Nanobody edits at a helix and strand edge of Cas2

The chemical problem at this site on the CRISPR-associated endoribonuclease Cas2, from Aquificota, is to cover a surface that is both oily and charged. A helix bearing acidic, basic and aromatic side chains lies beside an aromatic-rich β-strand, so a binder must bury nonpolar groups without leaving polar ones stranded. All structures and outcomes described here are computed, and none has been measured.

Target sequence: MKYVVAYDISETPVRVKVSRLLSRYGFRIQLSVFYLPDISEAEVDALYRNIKKLVNPRTDRVFFYPIQQVDIFEGYPFESPEVLLL

Starting nanobody: QVQLVESGGGLVQAGGSLRLSCAASGSIFSLMPSGWYRQAPGKERELVAAIFLGRTTDYADSVKGRFTISRDNAKNTVYLQMNSLKPEDTAVYYCNFSPNLIITTDAPLGAYWGKGTPVTVSS

Computed backbone of the complex, before any changes:
């Protein structure tokens, strides 16, 4: 499965922890946006659960966008024709 | 156009049960967080239950132990089993699909909403 995860997290220690979790399954494409190109259902569920434990629901936003396909971004070499699209 | 269709509402006596269904028209919705919200007359819409991938669930304190949310990803359908119904559960129930992880009392941004299905619990 492919996901884009975008977040707005107020507390820096929490934001750092979330970015570390996301880095296990993908890479940063914008300051607060990660692309997860190949993640299993069990893995994205665990990631979802772990992030929920860390964030403050009153101040923080975390979005899990499932995606079907992305075209390649020309400034970055990929082995497949994927480009990040939200 | 994407549509969400709720069903299963109606009139029921206190202590009774209802099962709500929400069918979505796109396979991408099975990969989003989804949930049930309710709105009583003159009140704000509130979260009842949420589910992600048929695995992680969350409930409002007022419904814990009485309501169960579930999902059939093959049918793109989310269910709410409502047991031990009380007159306080009377509301219009809305299903929702949203990329937003955070469960709040506010309507989530970027959400897809159903039309609502009324539930009336008589004493």
């Amino acid at each position: 499965m492919k996901y884009v995860v975008a977040y707005d997290i107020s507390e820096t220690p929490v934001r750092v922890k979330v970015s570390r979790l996301l880095s296990r399954y993908g890479f940063r494409i914008q300051l607060s946006v990660f692309y997860l190109p190949d993640i299993s259902e069990a893995e994205v569920d665990a990631l979802y659960r772990n992030i929920k434990k860390l964030v403050n629901p009153r101040t923080d936003r975390v979005f899990f966008y499932p995606i079907q396909q992305v075209d390649i971004f020309e400034g970055y070499p990929f082995e497949s024709p994927e480009v990040l699209l939200l | 156009q994407v549509q969400l269709v709720e069903s299963g509402g109606g009139l029921v006596q206190a202590g009774g049960s209802l099962r709500l269904s929400c069918a979505a028209s796109g396979s991408i919705f099975s990969l989003m967080p989804s949930g049930w919200y309710r709105q009583a007359p003159g009140k704000e819409r509130e979260l009842v239950a949420a589910i992600f991938l048929g695995r992680t669930t969350d409930y409002a304190d007022s419904v814990k132990g009485r309501f169960t949310i579930s999902r059939d990803n093959a049918k793109n359908t989310v269910y709410l089993q409502m047991n031990s119904l009380k007159p306080e559960d009377t509301a219009v129930y809305y299903c929702n699909f949203s990329p937003n992880l955070i469960i709040t009392t506010d309507a989530p941004l970027g959400a897809y909403w159903g039309k609502g299905t009324p539930v009336t619990v008589s004493s």

Residues are numbered sequentially along each chain, not by an antibody scheme. Every edit is made in the nanobody and compared with the working design, the best so far.

Trial 1 makes F52L in CDR2, where the phenyl ring rests against V44, D45 and Y48 of the target helix. Predicted affinity decreases. The variant has no reliable pose, so its contacts are unknown, but leucine probably covers less of the helix than a flat ring does.

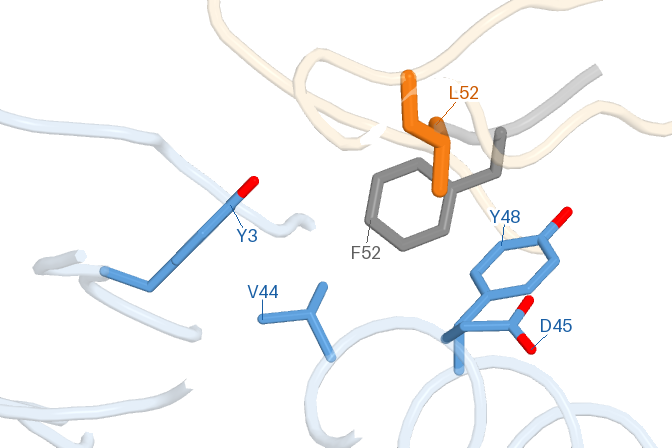
F52L beside target Y3, V44, D45 and Y48, with the old side chain in gray, the new one in orange and target residues in blue. Only one of the repeated predictions is pictured each time, with dashes for its possible hydrogen bonds; the discussion ignores those that don't recur across predictions.

Trial 2, D58E, lengthens a CDR2 acid that forms a salt bridge with target K52. The result is expected to be a weaker binder, and its placement is uncertain. Since the charge is unchanged, the extra methylene may put the carboxylate out of position.

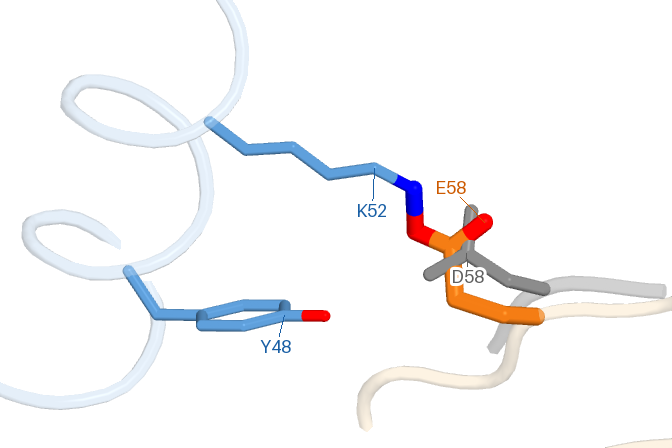
D58E with target Y48 and K52.

In trial 3, L53H replaces a CDR2 leucine lying against target E41 and D45. Predicted affinity falls, and no dependable pose emerges. A rigid, polar imidazole may fit the aliphatic stems of these acids less well than leucine.

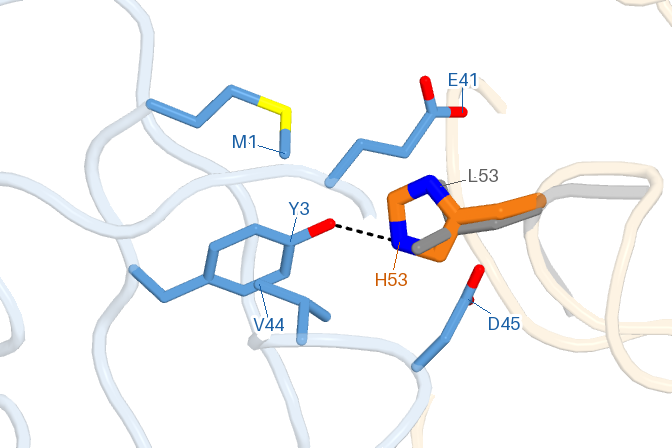
L53H near target M1, E41, V44 and D45.

Trial 4 tests P99A in CDR3. The proline touches target F63 and Y65, and its backbone hydrogen-bonds to that of F64. A weaker binder is predicted, with no settled binding mode. Alanine offers less surface and more backbone freedom, and either could loosen the pairing with the strand.

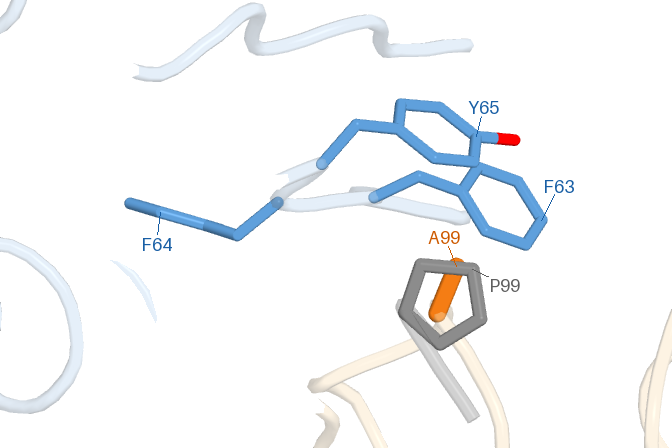
P99A alongside target F63, F64 and Y65.

T56S, in trial 5, alters a CDR2 threonine that hydrogen-bonds to target D45 and leans on Y48 and R49. Predicted affinity decreases, and the complex is poorly defined. Serine keeps the hydroxyl, which suggests that the methyl group helps by filling space or orienting the side chain.

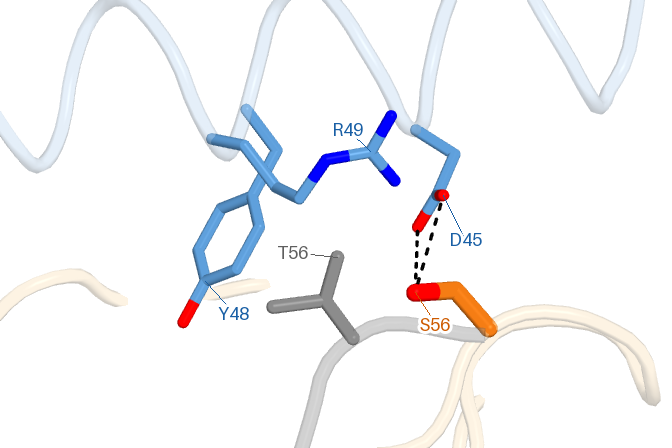
T56S with target D45, Y48 and R49.

Trial 6 introduces L31W in CDR1, where leucine contacts target P66 and makes a backbone hydrogen bond to Y3. This variant is expected to bind more weakly. It cannot be placed with confidence, possibly because the indole is too bulky for the space.

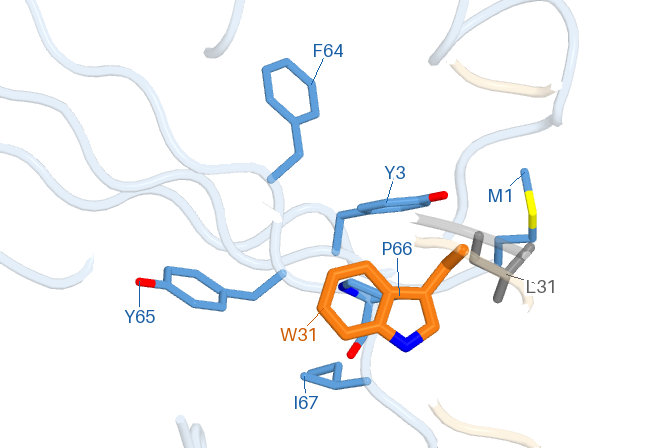
L31W laid onto the earlier pose, near target M1, Y3, F64 and P66.

Trial 7 makes L101I in CDR3. The leucine sits between helix and strand, against target Y48, K52, V62 and F64, and pairs its backbone with V62. Predicted affinity increases greatly, and the variant becomes the working design. Isoleucine keeps those contacts and also reaches target I51. Nearby, binder I102 gains target V55, while binder L53 leaves D45. The β-branched side chain probably fits the groove better and favors the extended backbone needed for strand pairing.

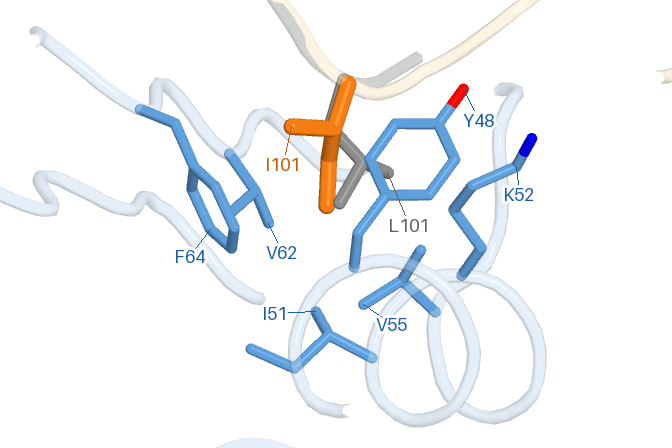
L101I among target Y48, I51, K52, V55, V62 and F64.

Trial 8 places F52S at the ring that covers target V44, D45 and Y48. A much weaker binder is expected, and no trustworthy pose results. As with leucine, the likely cause is the loss of a broad nonpolar face against the helix.

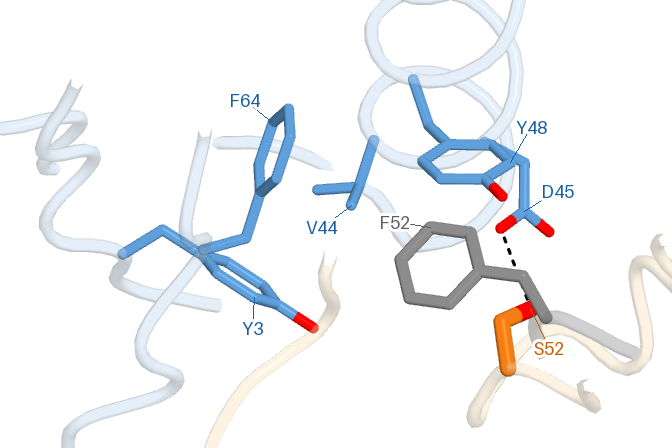
F52S with target Y3, V44, D45, Y48 and F64.

In trial 9, N100R changes a CDR3 asparagine that touches target F63. Predicted affinity drops sharply, leaving the pose unresolved. A long, charged side chain may be hard to accommodate between two binder residues that pair with the strand.

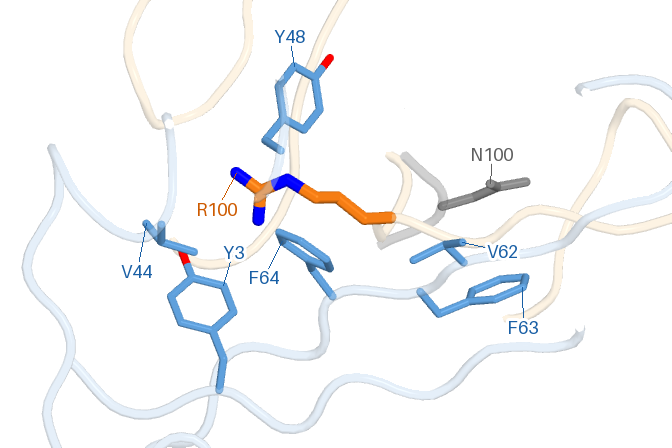
N100R laid onto the earlier pose, near target Y48, V62, F63 and F64.

Trial 10, M32V, shortens a CDR1 side chain in contact with target P66. Predicted affinity is essentially unchanged, and methionine stays. Valine still reaches P66, although binder L109 loses a contact with target R61. Either nonpolar residue appears adequate here.

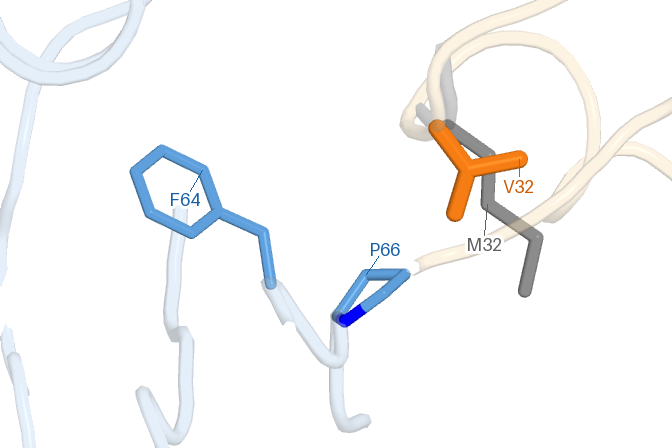
M32V beside target F64 and P66.

Trial 11 makes P33A, at a CDR1 proline that lies against target Y48. The variant is expected to be a far weaker binder and has no well-defined pose. Proline rings stack well on aromatic faces and stiffen loops, and alanine plausibly gives up both benefits.

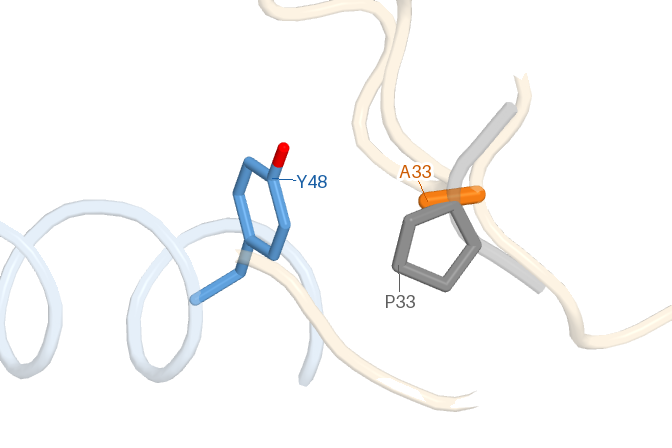
P33A laid onto the earlier pose, with target Y48.

T104W, in trial 12, enlarges a CDR3 residue that only grazes target P57. Predicted affinity decreases. The tryptophan contacts target K52 and V55, and binder L31 gains M1 while binder I28 loses P66. These exchanges do not clearly explain the result, but added contact evidently need not improve the prediction.

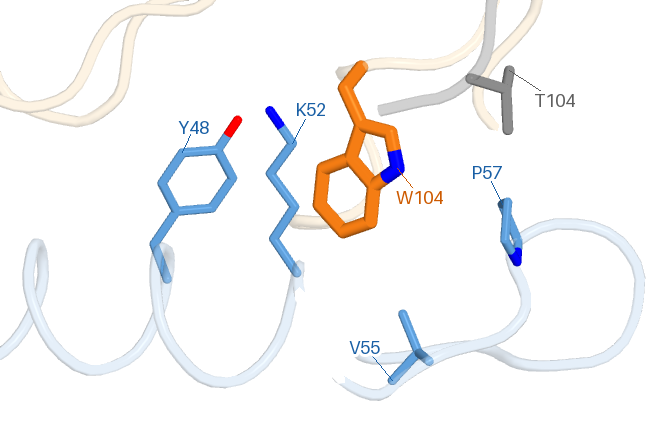
T104W with target Y48, K52, V55 and P57, the old binder laid onto the new pose.

Trial 13 applies L31I to the leucine that touches target P66 and bonds through its backbone to Y3. There is a large decrease in predicted affinity, and the binding mode becomes uncertain. Branching next to the backbone may crowd this spot or distort the loop.

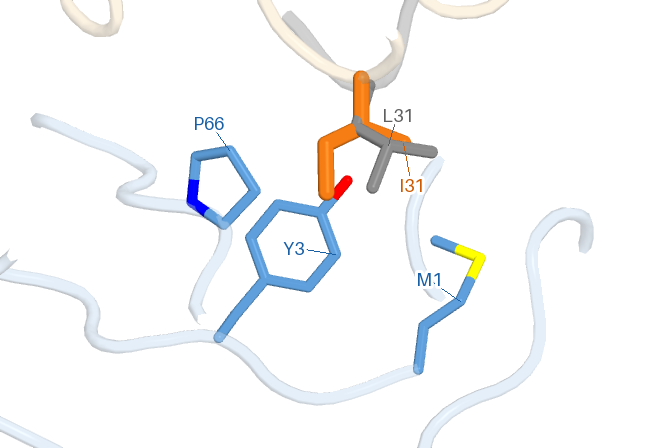
L31I near target M1, Y3 and P66.

Trial 14 introduces S27D at a CDR1 position with no consistent target contact. A much weaker binder is predicted. The aspartate finds no partner either, but the nanobody shifts on the target. Binder I28 and L31 lose P66, and the backbone bond to Y3 breaks. In CDR2, L53 gains target V44, T56 packs against D45, and D58 hydrogen-bonds to Y48. The new charge may disturb CDR1 at a cost that these gains do not repay.

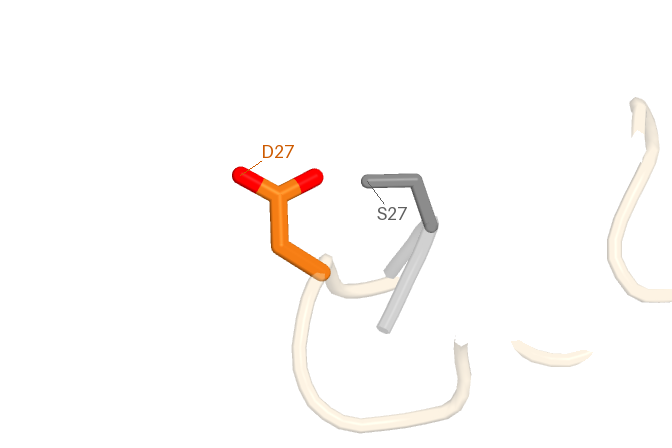
S27D, the old binder laid onto the new pose, with no target residue close enough to draw.

In trial 15, R55S replaces a CDR2 arginine that forms a salt bridge with target E41 and lies along E41, A42 and D45. Predicted affinity decreases substantially. Serine hydrogen-bonds to D45, but this seems a poor substitute for a long cation on the acidic end of the helix.

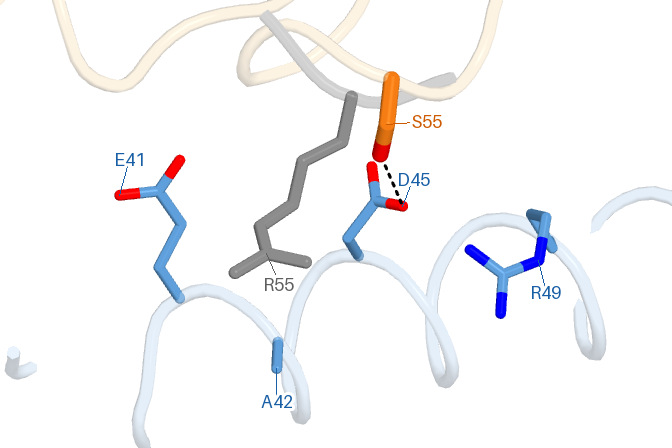
R55S with target E41, A42, D45 and R49.

Trial 16 tests P108D, at a CDR3 proline that makes no lasting contact with the target. The variant is expected to be a stronger binder and is carried forward along with L101I. The aspartate has no steady partner in this model, though binder I102 gains target D60. Attraction to the nearby target R61 or a relaxed loop could contribute, but the contacts do not settle the cause.

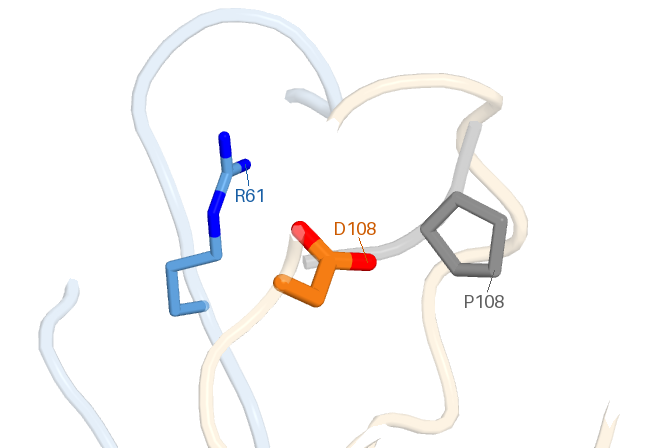
P108D near target R61, the old binder laid onto the new pose.

Trial 17 repeats N100R on this background, where the asparagine still touches target F63. Predicted affinity again falls steeply, with no reliable pose. The acid at binder position 108 does not rescue arginine, consistent with a local misfit.

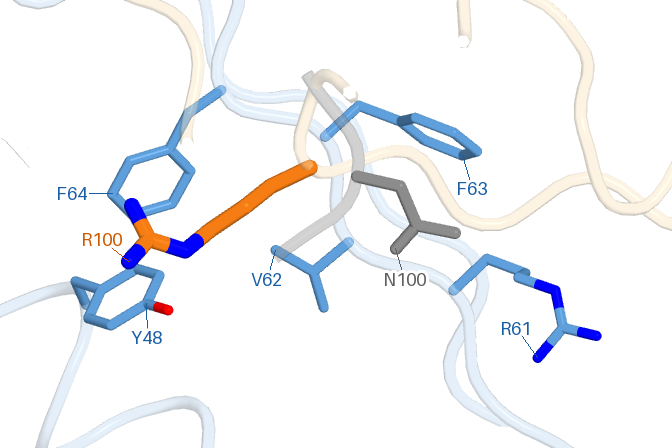
N100R laid onto the earlier pose, near target R61, V62, F63 and F64.

Trial 18, L31G, removes the side chain that contacts target P66 from the residue whose backbone bonds to Y3. Predicted affinity increases, and the edit joins the working design. Glycine keeps the Y3 bond and gives up P66. Binder F52 now also reaches target Y3 and F64, and the backbone of binder S27 bonds to Q68. Binder I28 loses P66 and Q68, and I102 loses D60. Together with the tryptophan and isoleucine results, this suggests that position 31 benefits from room and backbone freedom, which may let F52 settle closer.

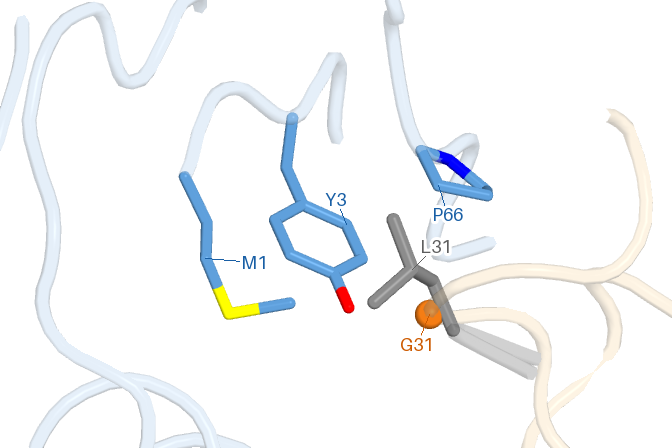
L31G with target M1, Y3 and P66.

Trial 19 makes D108Q. In the current working design, this aspartate forms a salt bridge with target R61. The variant is expected to be a much weaker binder. Glutamine holds no steady contact, binder I101 loses a backbone bond to target K52, and I102 regains D60. The negative charge therefore probably matters, which would also fit the advantage of aspartate over proline.

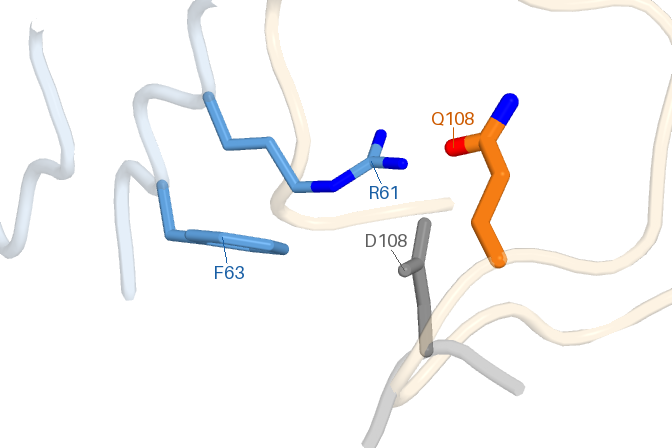
D108Q beside target R61 and F63.

The best design overall carries L31G, L101I and P108D. It is predicted to be a far stronger binder than the starting nanobody, and its interface is modelled with confidence.

Final sequence: QVQLVESGGGLVQAGGSLRLSCAASGSIFSGMPSGWYRQAPGKERELVAAIFLGRTTDYADSVKGRFTISRDNAKNTVYLQMNSLKPEDTAVYYCNFSPNIIITTDADLGAYWGKGTPVTVSS

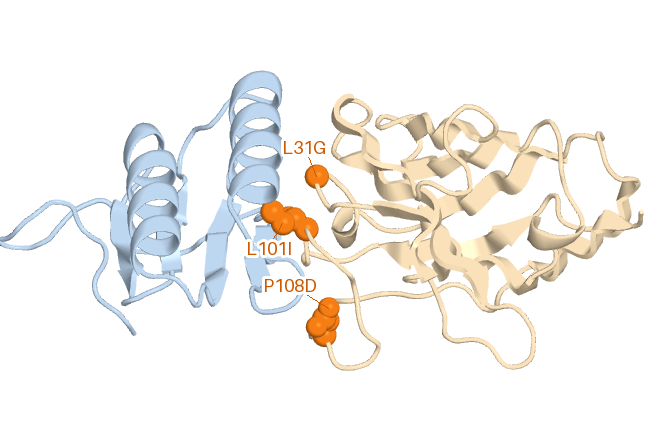
The final complex, with the target in pale blue, the binder in pale orange and the side chains that differ from the start as orange spheres.

The predictions favor a binder that pairs its backbone with target V62 and F64 and fills the groove between that strand and the helix. In this nanobody, that means proline at 99 and isoleucine at 101, the latter reaching target Y48, I51 and F64. Around target Y48, they favor an aromatic ring at binder 52, proline at 33 and threonine at 56, with leucine at 53 near target E41. Charges should be complementary and of suitable reach: arginine at binder 55 for target E41, aspartate at 58 for K52, and aspartate at 108 for R61. Glycine is preferred at binder 31, where the backbone bonds to target Y3, while 32 accepts methionine or valine.

The predictions disfavor trimming the side chains at binder 33, 52, 55, 56 and 99, lengthening the acid at 58, and neutralizing the one at 108. They also argue against bulky or β-branched residues at 31, histidine at 53, arginine at 100, tryptophan at 104 and aspartate at 27.